The binder covers a patch of a DUF7716 domain-containing protein where strands, loops and helices meet, a surface set with aspartates, glutamates and tyrosines.

Target sequence: MLNKDSKYSLPDIISHMKITDSRNDDFCLYGESDERLNANGDYYIADYPDVDDNDKEIYPEIVRNKKLHYLYSGEQFADVIDSVVEQKPSATLDDFVKALNFYSENDNFLDF

The starting design is a helical minibinder of 64 residues: MELSRRQIKRRVRLIVYQIRKHLRQGFAKEPPEFSPLMKEIIERYPELFEKLGFPPEMLRRFIR

The predicted pose of the binder on its target:
């Protein structure tokens, strides 16, 4: 289970999200930089932002305090994970990372 | 208003998240209120919402 306001390795996040019956996707993924996802990287799990009356996004306290960058929605992360598993049941960590970054850059699922 | 492609995509995901959250909470809650900017994104980029399962006809129910 991915706890809000916590940091996890990308492999651990991917492993959790592969278990569809017990995962949640009610979070966003945040990082210390806005670079591509890295198989060796650690990322923060936190709430979706709220929007105030002036259209300003209000990020969770941990995101603001640590100056984290929004990287992914949990719903999109889950969709990409499912796409990879459906196409390639034997997918490796590198396959998942490649697919996540491909979707971020191209708005399309990676085809294997 | 000039939003980057990344900013537009983030707003689209946020709007969809708020609608889906509303649907899970049931009919007792009021629909989400969207700002003029978020309504503009819905109007200008219907294809991005349609890809996520929200065709224009469905979205109109939540922004009125």
């Amino acid at each position: 289970m991915l706890n809000k306001d916590s940091k996890y390795s990308l492999p651990d996040i991917i492993s959790h999200m592969k278990i569809t019956d017990s995962r949640n996707d009610d979070f966003c993924l945040y990082g210390e930089s806005d670079e591509r996802l890295n198989a060796n990287g650690d990322y923060y799990i936190a709430d979706y932002p709220d929007v105030d009356d002036n259209d300003k996004e209000i990020y969770p306290e941990i995101v603001r305090n640590k100056k984290l960058h929004y990287l992914y929605s949990g719903e999109q992360f889950a969709d990409v994970i499912d796409s990879v598993v459906e196409q390639k049941p034997s997918a490796t960590l590198d396959d998942f990372v490649k697919a996540l970054n491909f979707y971020s850059e191209n708005d399309n699922f990676l085809d294997f | 208003m000039e939003l980057s492609r990344r900013q537009i995509k983030r707003r689209v995901r946020l709007i969809v998240y708020q609608i889906r959250k509303h649907l899970r909470q049931g009919f007792a809650k009021e629909p989400p209120e969207f700002s003029p900017l978020m309504k503009e994104i819905i109007e200008r980029y219907p294809e991005l919402f349609e890809k996520l399962g929200f065709p224009p006809e469905m979205l109109r129910r939540f922004i009125r």

All structures and binding outcomes here are computed, not measured. Each design is made from, and compared with, the best so far, called the template.

## Design 1: R5Y and Y17W

Do R5Y and Y17W, both in helix 1, improve recognition of the target? No, predicted recognition worsens. Neither this design nor the start can be placed reliably on the target, so contacts offer no explanation.

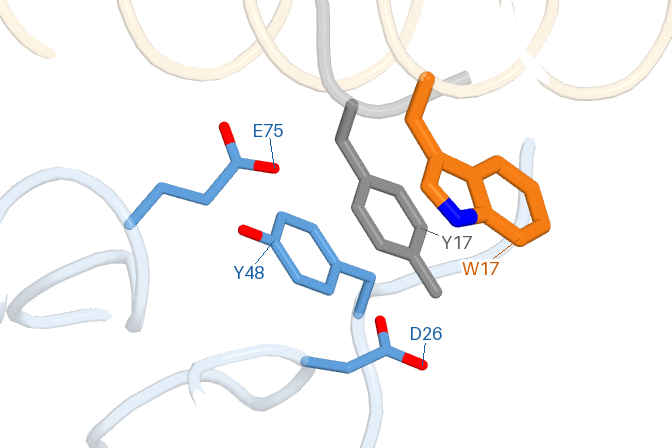
Y17W near target D26, Y48 and E75, with the old side chain gray, the new one orange and target residues blue. In every panel, a dashed line is a polar contact in that particular model; the discussion ignores those that don't recur across predictions.

## Design 2: R11N

Does R11N improve binding, or is it a liability? It is a predicted liability. Helix 1 loses a positive charge that might suit this acidic surface, but the binder's placement remains uncertain.

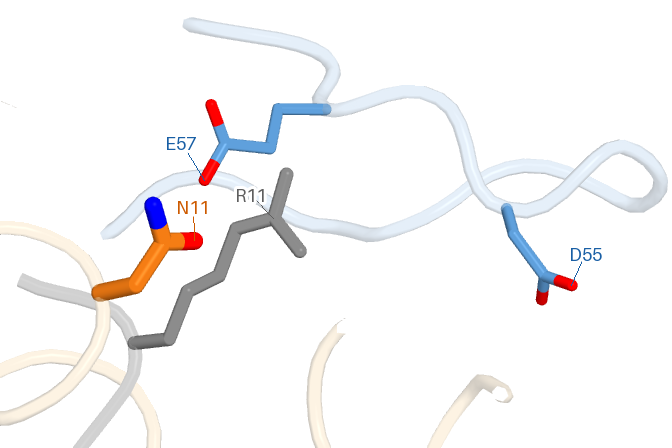
R11N beside target D55 and E57.

## Design 3: R13A

What verdict would you give R13A in helix 1? Favourable; predicted binding goes up, and this becomes the template. The binder now takes a defined position, with A13 just grazing target Y48, Y70, S73 and Q76. Arginine was probably too large for that space.

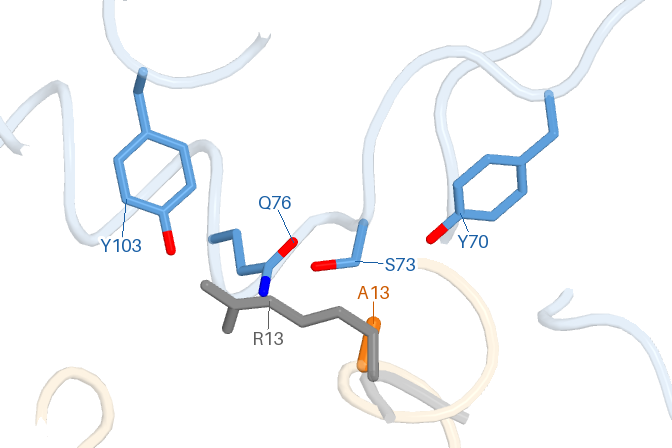
R13A among target Y70, S73, Q76 and Y103.

## Design 4: L14I

Would ordering L14I give you a better binder? Yes, by prediction, and the change is kept. This helix 1 side chain shifts from target Y48 to P49, while binder R10 settles against target Y59 and binder M38 against target V51. Branching nearer the backbone may seat the helix more snugly.

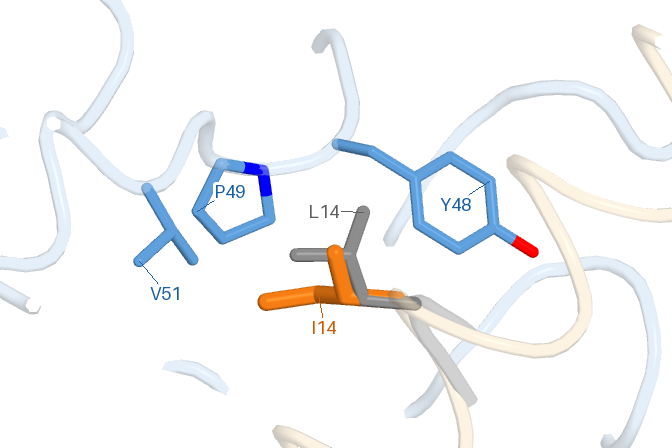
L14I with target Y48, P49 and V51.

## Design 5: L52Y

Which way does binding move with L52Y in helix 3? Downward; modelled binding deteriorates. Tyrosine keeps leucine's contact with target Q76 and adds a hydrogen bond to it. However, binder K51 loses its hydrogen bond to target N108, and binder R10 its packing against target Y59, so the ring may displace its neighbours.

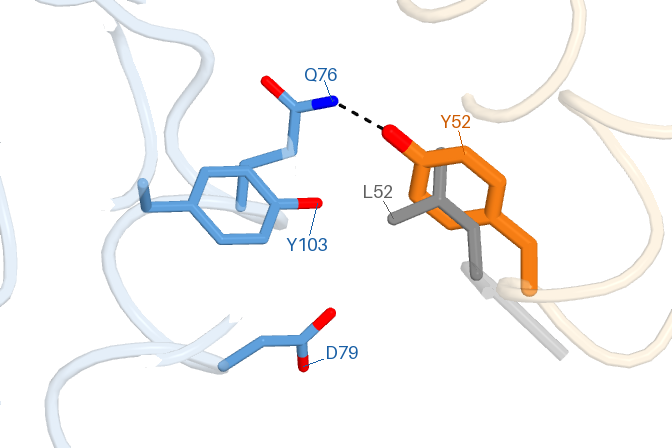
L52Y near target Q76, D79 and Y103.

## Design 6: R10W

Does R10W in helix 1 improve recognition? No; predicted recognition is about the same, and the template stays. Tryptophan gives up the salt bridge to target E57, retains contact with E57, Y59 and Y70, and spreads onto P49, D50 and V51. Nearby binder contacts are both gained and lost. Broader packing may offset the missing charge.

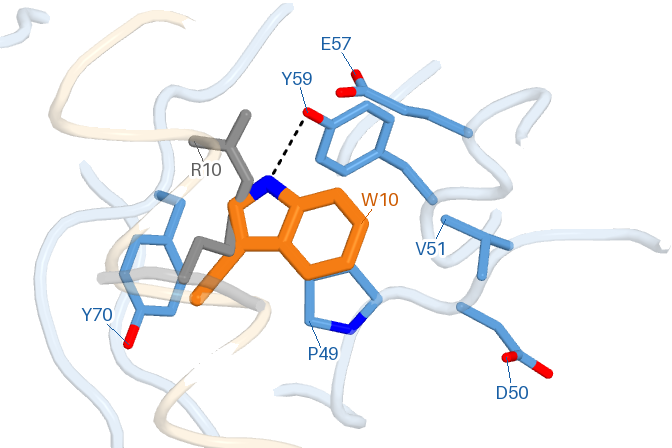
R10W with target P49, D50, V51, E57, Y59 and Y70.

## Design 7: Q25E

Does Q25E help, or is it a liability? Neither; it is computed to be neutral and is not kept. Neither side chain at this helix 1 position steadily engages the target. Binder R5 loses a hydrogen bond to the backbone of target E105, apparently at little cost.

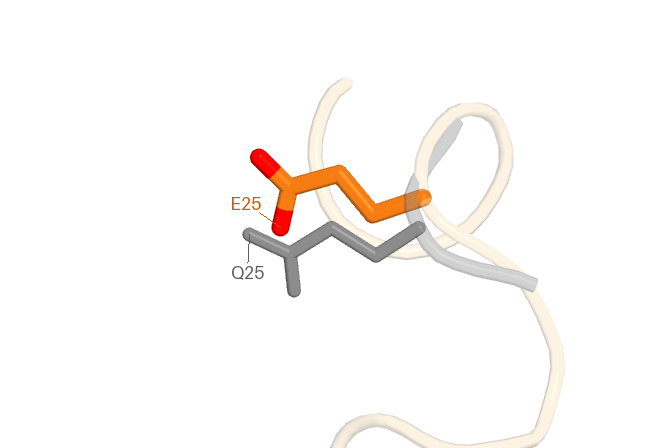
Q25E, with no target residue close enough to draw.

## Design 8: R10H and A13H

How would you judge R10H with A13H? Very unfavourable; predicted binding falls sharply. H10 still meets target Y59 and Y70 but loses the salt bridge to E57, while H13 presses on target S73 and Q76, which alanine only brushed. Binder R5, R11 and K51 also lose contacts, though R24 gains a salt bridge to target E75. Shorter reach at 10, crowding at 13, or both could be responsible.

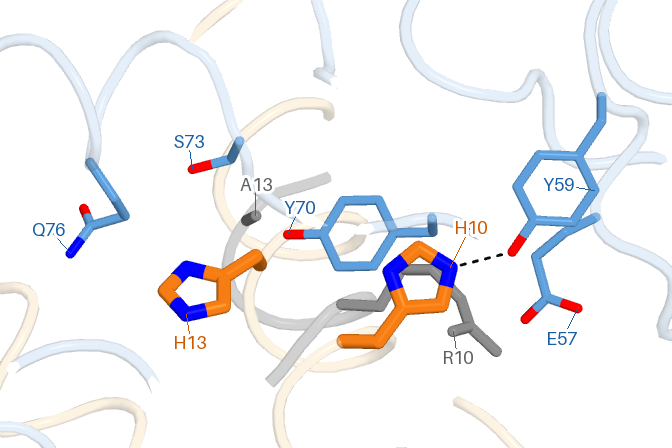
R10H and A13H with target E57, Y59, Y70, S73 and Q76.

## Design 9: A13D and L37R

Would ordering A13D with L37R get you a better binder? No, a worse one is expected. D13 forms hydrogen bonds to target Y70 and Q76, and R37 in helix 2 rests on target D55 as leucine did. Binder K9 and R10 both lose contacts. Confining a carboxylate against an acidic surface may cost more than its bonds repay, although L37R could share the blame.

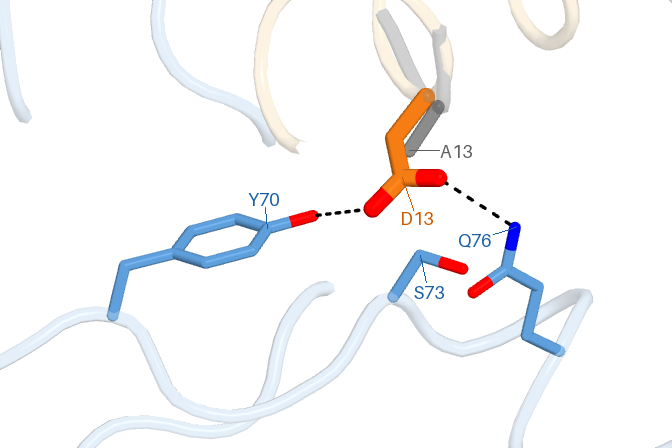
A13D beside target Y70, S73 and Q76.

## Design 10: R10K and L48R

In which direction do R10K and L48R take binding? Upward; predicted binding improves, and both enter the template. K10 preserves the salt bridge to target E57 and the hydrogen bond to Y59. In helix 3, where leucine had no lasting partner, R48 pairs with target D107, and binder R11 gains a salt bridge to target D55. The added charge pairing plausibly helps, but neither change is tested alone.

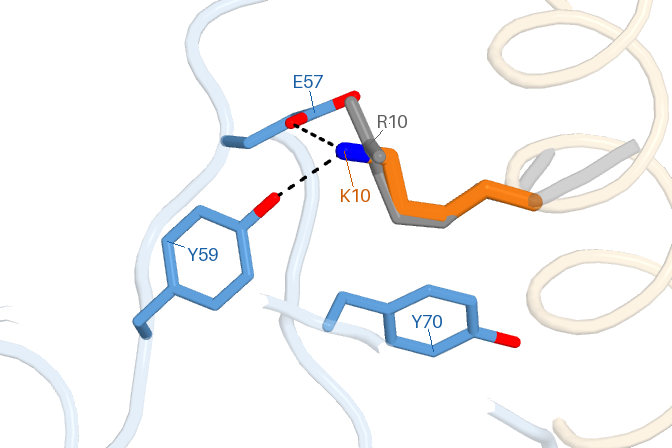
R10K with target E57, Y59 and Y70.

## Design 11: R20A

Does R20A in helix 1 confer better recognition? No; modelled recognition is essentially unaffected, and R20 stays. Alanine gives up both packing and a salt bridge with target E75, suggesting that this pair contributes little, perhaps because water competes for both charges.

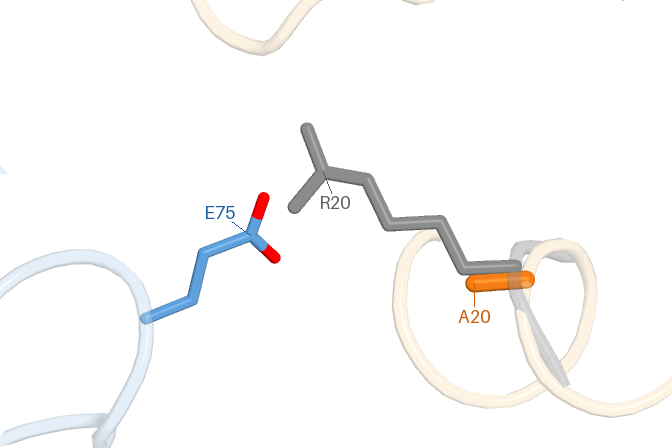
R20A beside target E75.

## Design 12: S35V and R48M

Are S35V and R48M an improvement or a liability? Together they are a predicted liability. In the binder's loop, V35 trades serine's hydrogen bond to target D55 for contact with D53. Uncharged M48 loses the salt bridge to target D107. Either lost polar interaction could explain the decline.

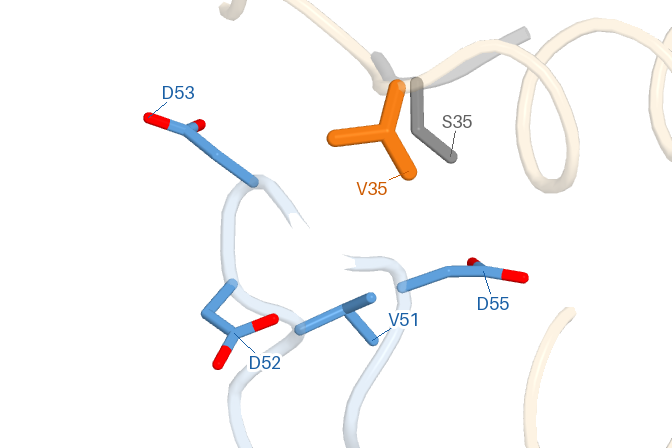
S35V near target V51, D52, D53 and D55.

## Design 13: K10R and I14L

What is your verdict on K10R with I14L? Unfavourable; computed binding goes down. R10 makes the same contacts as lysine, whereas L14 leaves target P49 and V51 for Y48, and binder R11 loses its salt bridge to target D55. Since design 4 favoured isoleucine on its own, I14L is the likelier cause.

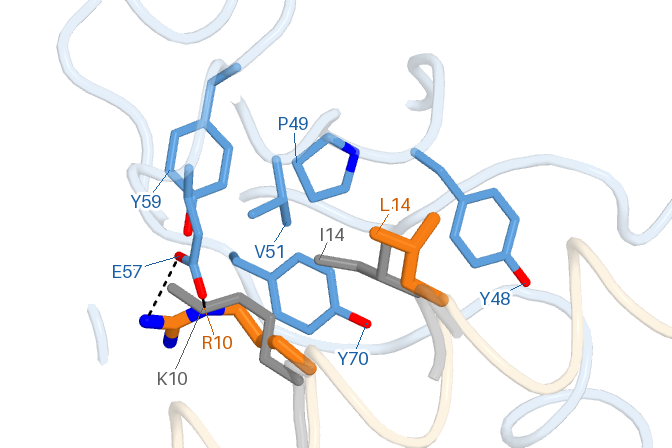
K10R and I14L with target Y48, P49, V51, E57, Y59 and Y70.

## Design 14: S35P and L37S

Would ordering S35P with L37S give you a better binder? Yes, a better one is predicted, and both changes carry forward. P35 lies against target D52, and the hydrogen bond to target D55 passes from binder position 35 to S37. Binder Y17 and K51 gain contacts while K10 and R11 shed some. Proline may stiffen the loop while serine satisfies the aspartate, but their effects cannot be separated.

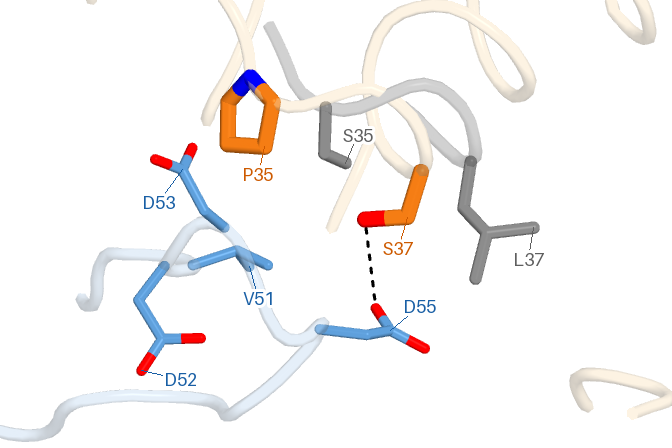
S35P and L37S with target V51, D52, D53 and D55.

## Design 15: R5K and R11H

Which way does binding go with R5K and R11H? Steeply downward, in the prediction. K5 keeps the salt bridge to target D107 but loses the hydrogen bond to the S104 backbone. H11 has only a hydrogen bond to target E57, where arginine paired with D55 and E57 and lay against V51. Design 2 also points to a need for R11, though R5K may contribute.

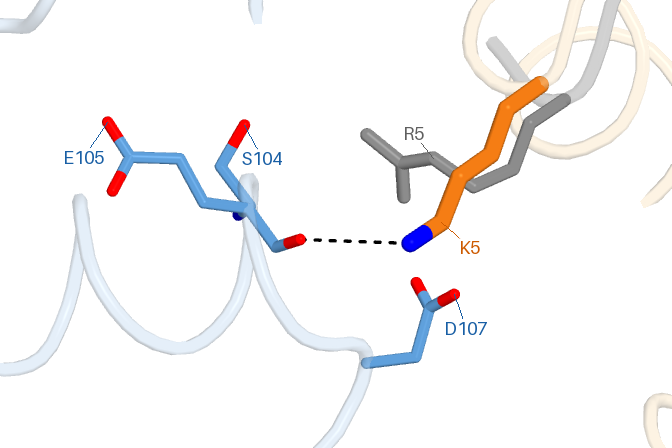
R5K near target S104, E105 and D107.

## Design 16: Y17K

Does Y17K improve recognition of the target? No, predicted recognition worsens. Lysine still touches target Y48 and E75 and turns the contact with D26 into a salt bridge. Binder K10 and R11 regain contacts, but P35 and S37 let go of target D52 and D55. Tyrosine's particular shape may position the binder better.

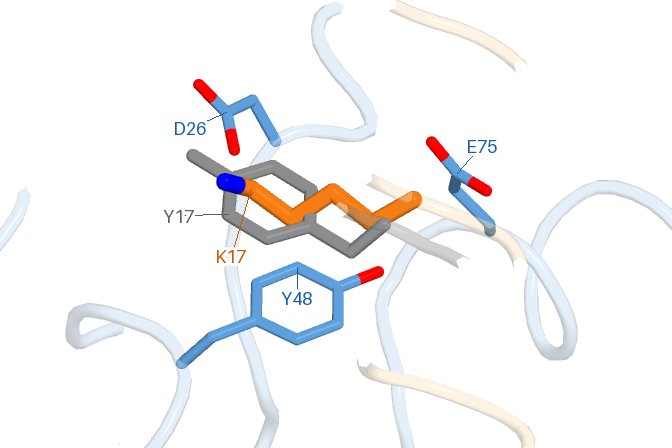
Y17K with target D26, Y48 and E75.

## Design 17: K9H and L52F

Do K9H and L52F improve binding, or are they a liability? They are a large predicted liability. In helix 1, H9 touches target Y103 and hydrogen-bonds to D107, but lacks lysine's salt bridge to D107 and bond to the S104 backbone. F52 leans on target Q76, and binder K51 loses its bond to target N108, as with L52Y. Lost charge and added bulk may both matter.

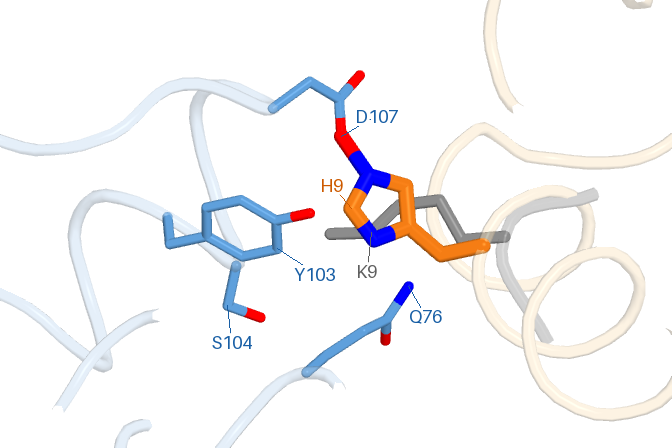
K9H among target Q76, Y103, S104 and D107.

## Design 18: K10N

What verdict does K10N deserve? Very unfavourable; predicted binding drops far. Lysine lay against target P49 and Y70 and bonded to E57 and Y59; with asparagine, the binder can no longer be placed reliably. Because uncharged tryptophan was tolerated, inadequate reach and packing seem a better explanation than charge alone.

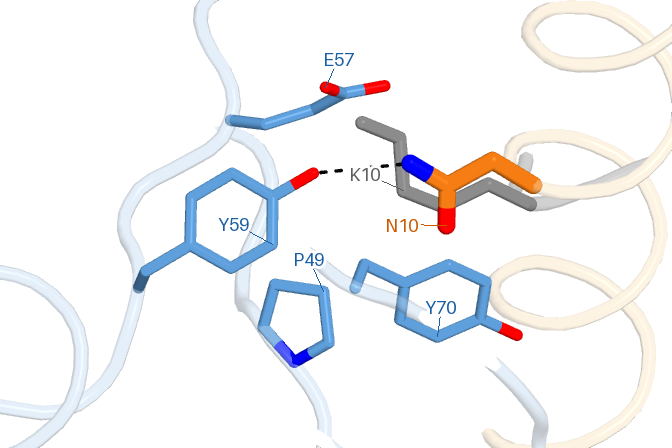
K10N near target P49, E57, Y59 and Y70.

## What the target favours

Design 14 is the best overall and is predicted to bind far better than the start. It carries R10K, R13A, L14I, S35P, L37S and L48R.

Its sequence: MELSRRQIKKRVAIIVYQIRKHLRQGFAKEPPEFPPSMKEIIERYPERFEKLGFPPEMLRRFIR

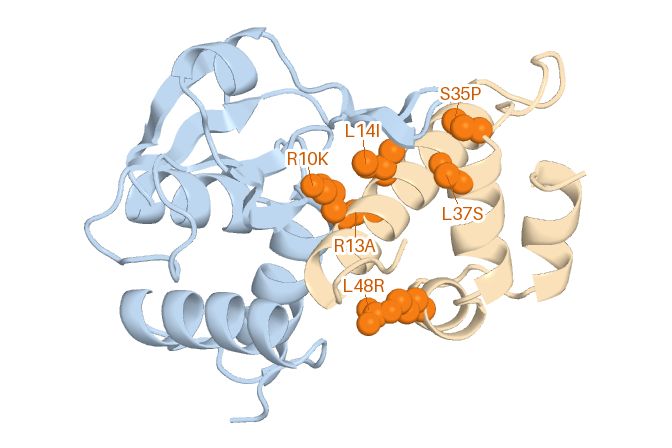
The final complex, with the target pale blue, the binder pale orange and side chains that differ from the start as orange spheres.

The predictions favour an interface carried by binder helix 1, with long, positive side chains meeting the target's acids: R5 and K9 at target D107, K10 at target E57, and R11 at target D55 and E57. Between these sites and binder Y17, fit appears to matter, with small alanine preferred at binder position 13 and isoleucine over leucine at 14. Tyrosine suits 17 better than lysine does.

Support comes from binder R48 at target D107, and from binder P35 and S37 at target D52 and D55, although each arrived in a paired change. Binder positions 20 and 25 appear tolerant.

The predictions argue against short side chains at 10 and 11 and bulk at 13, and, less directly, against histidine at 9. Aromatic rings at 52 are also disfavoured, as are new hydrogen bonds or salt bridges that come at the expense of contacts elsewhere.